Student: The target is an HPt domain-containing protein from Verrucomicrobiales, possibly a single domain of it: MKEELLPMNPVNFAKMAHGDPAGLVEMAFDYFNETRRLMTGWMAMLEAGNFNRLRDDLHRCKGGASLFGLERIVSLLGDCESPHLLEKQGFDIAAFERELSAAEIAVVGMAEAVC

The starting design is a 94-residue minibinder: SLEAGIAEFERLFAEQVEIYEELVRAGASPEEIDKKYYMIEYYFEYLKRVVAKIAAREVGEEAQERVKELLDRSPAVRRLREAHRRYMEELRRQ

This is the structural model for those sequences.
Amino acid sequence: MKEELLPMNPVNFAKMAHGDPAGLVEMAFDYFNETRRLMTGWMAMLEAGNFNRLRDDLHRCKGGASLFGLERIVSLLGDCESPHLLEKQGFDIAAFERELSAAEIAVVGMAEAVC
Amino acid sequence: SLEAGIAEFERLFAEQVEIYEELVRAGASPEEIDKKYYMIEYYFEYLKRVVAKIAAREVGEEAQERVKELLDRSPAVRRLREAHRRYMEELRRQ
Repeated sequence: MKEELLPMNPVNFAKMAHGDPAGLVEMAFDYFNETRRLMTGWMAMLEAGNFNRLRDDLHRCKGGASLFGLERIVSLLGDCESPHLLEKQGFDIAAFERELSAAEIAVVGMAEAVC
Repeated sequence: SLEAGIAEFERLFAEQVEIYEELVRAGASPEEIDKKYYMIEYYFEYLKRVVAKIAAREVGEEAQERVKELLDRSPAVRRLREAHRRYMEELRRQ
């Protein structure tokens, strides 16, 4: 594979911003905060077998990640969308948290550079 | 201007609805269609914030909620939500 996935694609982010990059940055931080709140329940969902609830959270996270150009998160979530796959394979919450943090750092860096 | 912002909202959102509808017509997977639907709902929330800021700047802060309510009732938003509901109903019949 010759393409490297980015924690956040700044070209895509700027394109979606429509002249209000500060507004899109604000929404991205709301997304990170909301996603971290959702994550607090994921280990319990895995342990209890609540794979439908976990899948619903992951679908929501993927939709937001697609908007903000969070390419690694979209890729990470691409195969975890069904309850039966989550049951068979589990879900690597730590890997997701690392990618979420990488995406947040990229958004912070972009926001600081444009100021 | 507020009028220009609302018009741009309608254009941008309608483009996304067309992409969604093409995915359905082309037989994209249910997972791709659901992902696109959620992406568009996030985009809608962002665009509402953009237009609401314009309303606050040009009319006053009290106009923000009125504009958001106006956009929530937009024909394009209704079109998307009806299209996805019908898609899910059709998927269940198969």

Where do they meet?

Tutor: The site is mostly helical. One stretch of the target runs from M16 to E34, including loop residues H18 and D20. Another runs from D56 to L67, including H59 and two glycines, G63 and G64. The binder lays helix 2 across both, while L12 on helix 1 touches target H18. All structures and outcomes here are computed rather than measured, with each predicted complex scored at its interface.

Student: What does the binder replacement K53E do?

Tutor: It leaves the score about level. On helix 2, K53 forms a salt bridge with target E26, whereas glutamate finds no steady partner. The pose shifts and other contacts are traded, which may offset the loss. The start remains the incumbent, our best design so far.

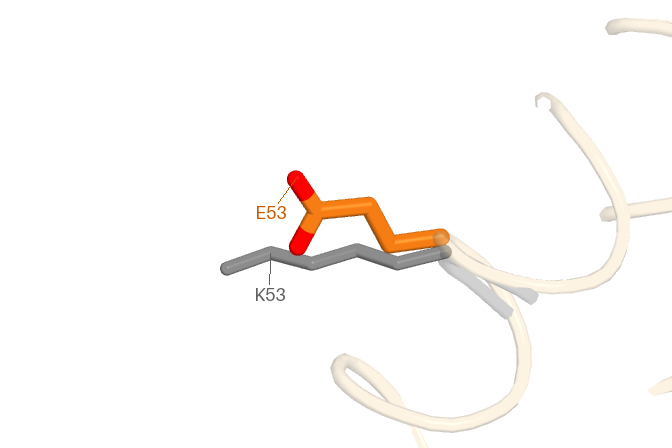
K53E is shown with the old binder laid onto the new pose, the old side chain gray and the new orange; target residues, blue in close-ups, are too distant to appear here. Only one of the repeated predictions is pictured each time, with dashes for its possible hydrogen bonds; the text counts only contacts that most of the models share.

Student: And D34W, earlier on that helix?

Tutor: This mutant is far superior by the score and becomes the incumbent. Aspartate hydrogen-bonds to target H59, while tryptophan packs against it. Binder Y38 also gains contact with target R60. Covering the histidine ring with a nonpolar surface may be worth more than the hydrogen bond.

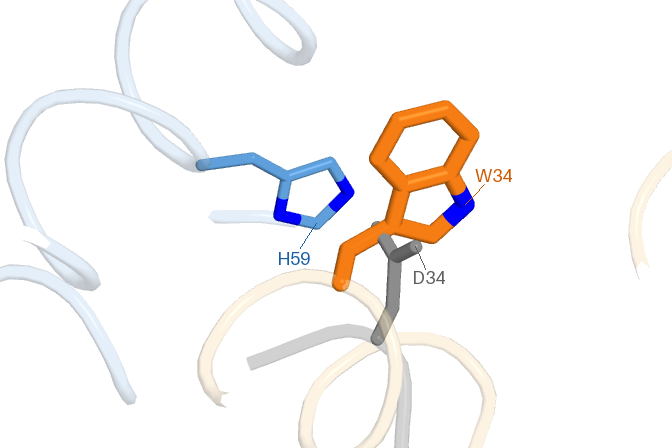
D34W is shown beside target H59.

Student: What about W34Y+K35G?

Tutor: By the score, the pair is inferior. Tyrosine still rests on target H59, but K35's packing against target K62 and S66 gives way to a glycine that only grazes G63. Glycine also tends to destabilize helices, though neither replacement can be blamed separately.

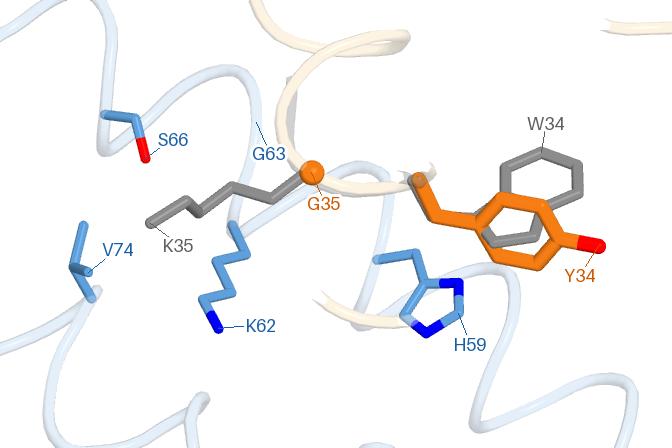
W34Y+K35G is shown with target H59, K62, G63 and S66.

Student: How does W34I compare?

Tutor: It roughly ties, so W34 stays. Isoleucine packs against target H59 as tryptophan does, suggesting that nonpolar contact serves here without an aromatic ring.

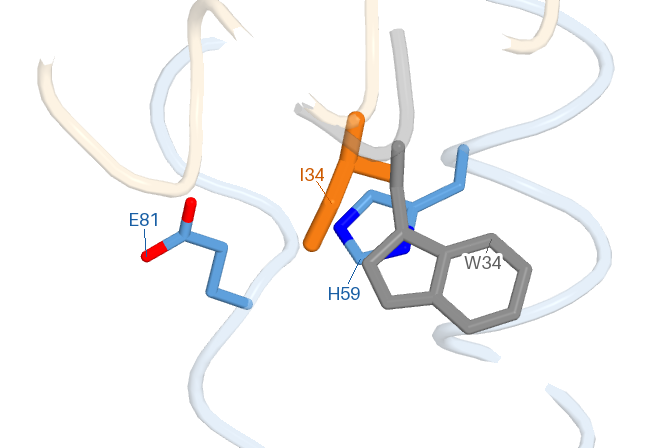
W34I is shown with target H59 and E81.

Student: What happens with K53H?

Tutor: The mutant is far inferior by the score. In the incumbent, K53 forms a salt bridge with target D20; with histidine, the binder cannot be placed confidently. Histidine is shorter and mostly neutral, but K53E also removes the positive charge and is tolerated in the starting design, so the contacts don't fully explain this drop.

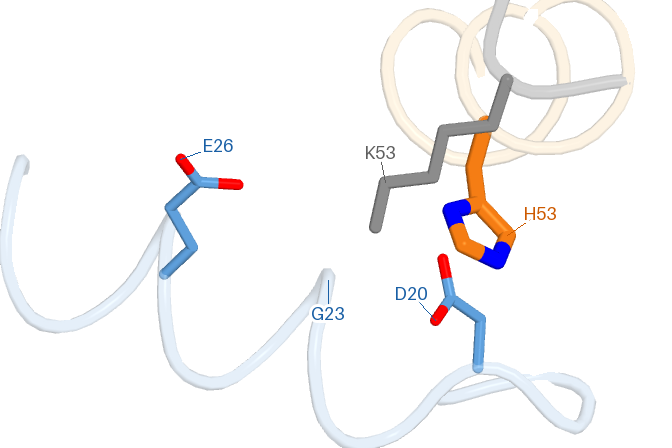
K53H is shown with target D20, G23 and E26.

Student: And Y42M?

Tutor: That is also far inferior by the score. Y42, midway along the binding helix, lies against target Y31, R60 and G64 and hydrogen-bonds to R60. Methionine yields no reliable pose, so its contacts are unknown. A broad ring plausibly fills the space over the target's glycine better than a flexible chain does.

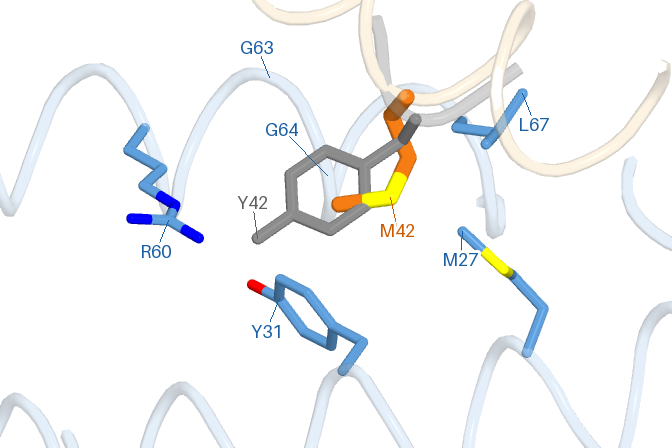
Y42M is shown with target M27, Y31, R60, G63, G64 and L67.

Student: How does E31D+K35V fare?

Tutor: It is superior by the score, and both replacements carry forward. At binder position 31, aspartate adds a hydrogen bond to target H59 while staying, like glutamate, near the negative charge of target E81. Valine at 35 keeps the contact with target K62 and swaps S66 for H59. Enclosing H59 more fully may help, as may removing a lysine beside K62, but the credit belongs to the pair.

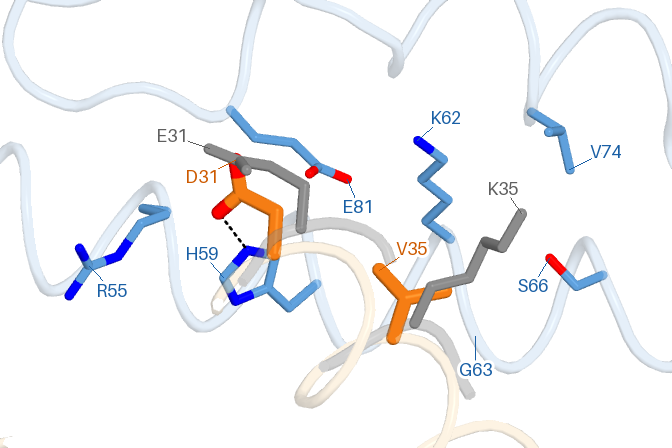
E31D+K35V is shown with target H59, K62, S66 and E81.

Student: What does Y38Q do?

Tutor: It gives a mutant inferior by the score. Tyrosine packs against target H59 and R60 and hydrogen-bonds to R60; glutamine retains only the R60 packing. New contacts elsewhere, including a salt bridge from binder D31 to target K62, apparently fail to make up for the ring.

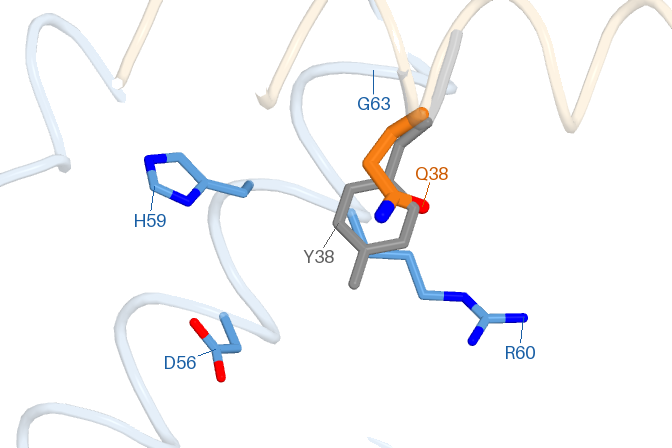
Y38Q is shown with target D56, H59, R60 and G63.

Student: And L12Y, over on helix 1?

Tutor: The score rates it inferior. Leucine touches target H18, but tyrosine makes no lasting target contact, perhaps because it fits poorly there. Farther away, binder D31 and V35 both lose contacts with target H59.

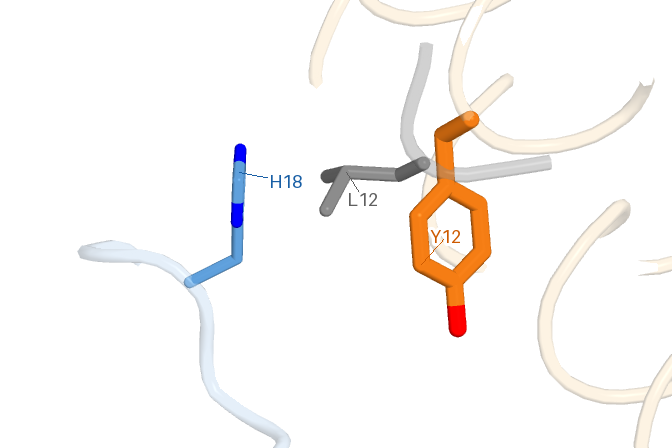
L12Y is shown beside target H18.

Student: Back on helix 2, what about M39L?

Tutor: The score hardly moves, and M39 stays. Both nonpolar side chains lie against target G63, S66 and L67, so leucine seems to cover the same patch adequately.

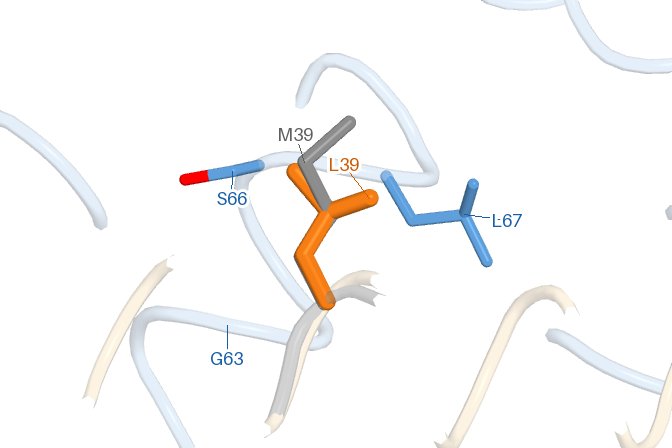
M39L is shown with target G63, S66 and L67.

Student: And V35T?

Tutor: It is about even with the incumbent, which keeps V35. Threonine, similar in shape but more polar, holds the contact with target K62 and loses H59. Binder D31 gains a salt bridge to K62 but also nears the like-charged target D79, so the changes may cancel.

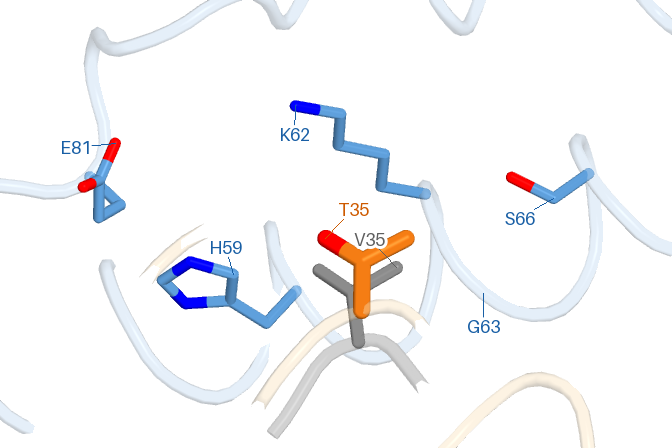
V35T is shown with target H59, K62, G63, S66 and E81.

Student: What comes of Y46K?

Tutor: By the score, it is inferior. Tyrosine hydrogen-bonds to the backbone of target A17 and D20 and packs against A17, G23, L24 and M27. Lysine keeps all but the G23 contact and even adds a salt bridge to D20, while binder L12 loses target H18. This largely nonpolar patch probably prefers a ring to a slender, charged chain.

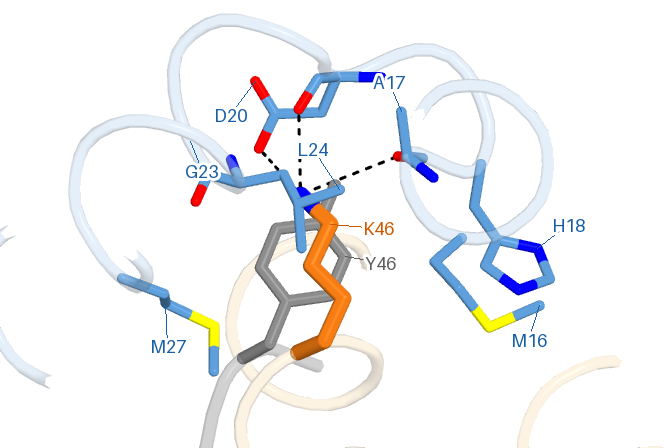
Y46K is shown with target A17, D20, G23, L24 and M27.

Student: How about L12E+E45K?

Tutor: Together they are inferior by the score. Binder position 12 still touches target H18, and position 45 still touches target M27, with lysine adding a salt bridge to target E34. The contacts don't explain the decline, and neither replacement is tested alone.

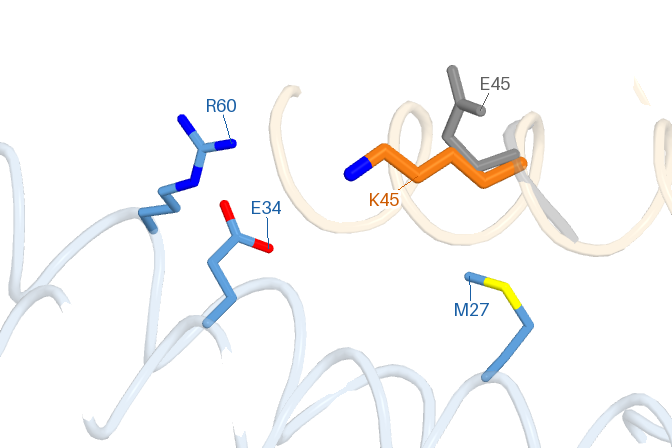
E45K is shown with target M27, E34 and R60.

Student: What does M39E do?

Tutor: It scores about the same, so M39 again stays. Glutamate meets target G63, S66 and L67 just as methionine and leucine do. Reaching this patch seems to matter more than being nonpolar.

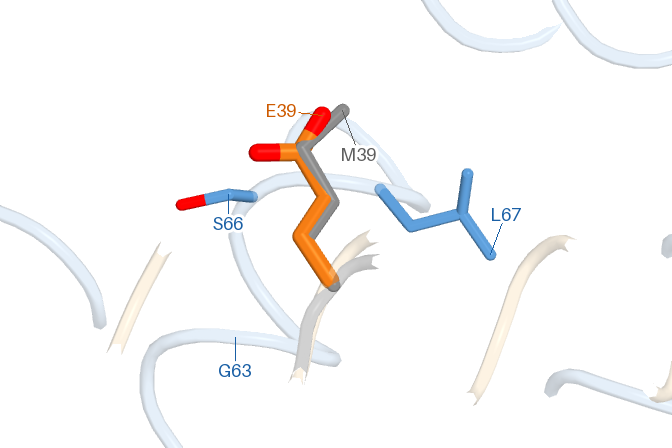
M39E is shown with target G63, S66 and L67.

Student: And V50R?

Tutor: Superior by the score, this mutant becomes the incumbent. Valine only brushes target D20, whereas arginine packs against target H18 and hydrogen-bonds to its backbone. Binder Y43 gives up its packing on H18 but keeps its hydrogen bond. Arginine's length probably lets helix 2 engage a loop that valine can scarcely reach.

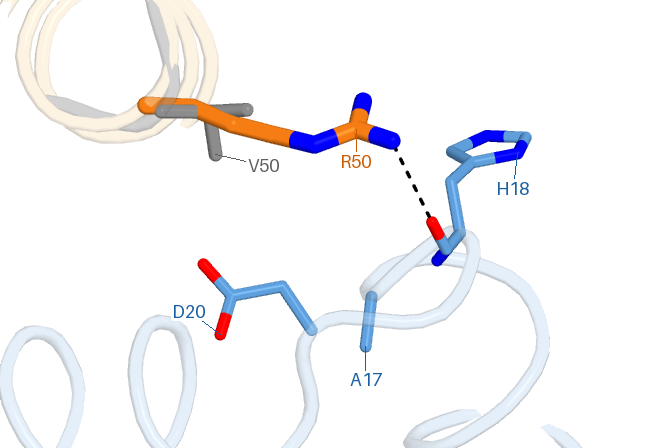
V50R is shown with target A17, H18 and D20.

Student: What about Y43V?

Tutor: It is far inferior by the score. Tyrosine spans target M16 and L67 and hydrogen-bonds to H18, while valine just skims L67. Binder L12 also loses its H18 contact. The small side chain likely breaks a link between the two stretches of the site.

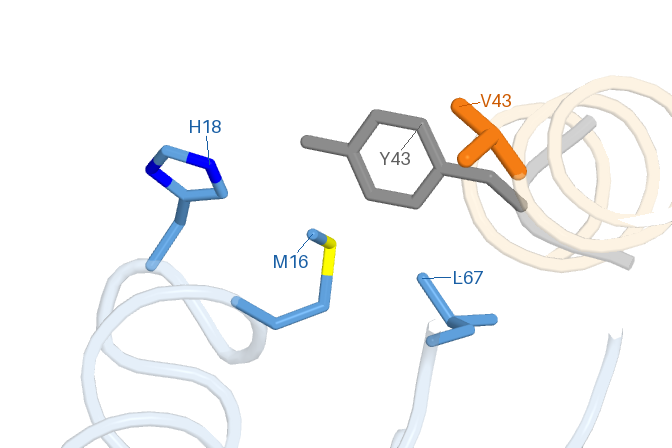
Y43V is shown with target M16, H18 and L67.

Student: Which design is best overall?

Tutor: The one carrying E31D+D34W+K35V+V50R. It is far superior to the start by the score, and its interface is confidently predicted: SLEAGIAEFERLFAEQVEIYEELVRAGASPDEIWVKYYMIEYYFEYLKRRVAKIAAREVGEEAQERVKELLDRSPAVRRLREAHRRYMEELRRQ

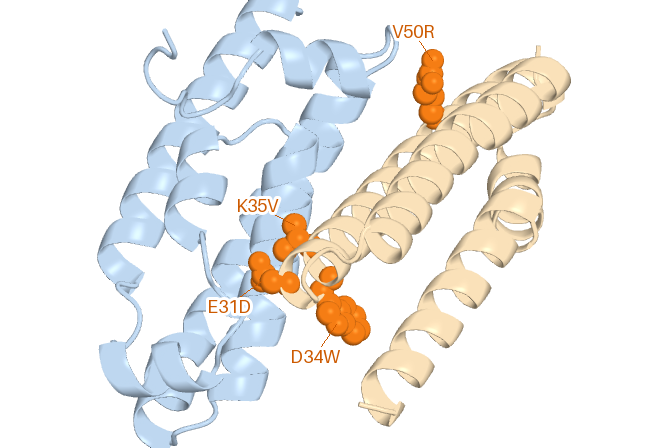
The final complex shows the target in pale blue and the binder in pale orange, with the side chains of E31D+D34W+K35V+V50R as orange spheres.

Student: So what does this target want from a binder?

Tutor: The predictions favor a helix presenting a row of tyrosines. Binder Y38 covers target H59 and R60, Y42 meets target Y31 and G64, Y43 spans target M16 and L67, and Y46 lies on target G23, L24 and M27.

At one end, they favor surrounding target H59, with tryptophan or isoleucine at binder position 34 and the pairing of D31 with V35, where threonine also serves. At the other, they favor long, basic side chains reaching the target's loop: R50 to H18 and K53 to D20. Leucine remains the preferred residue at binder position 12, while position 39 accepts methionine, leucine or glutamate.

They disfavor the nonaromatic replacements tried for those tyrosines, along with K53H, L12Y and the pairs W34Y+K35G and L12E+E45K. Avoid trading a well-packed ring for a salt bridge, since an added charge pair does not by itself mean stronger predicted binding.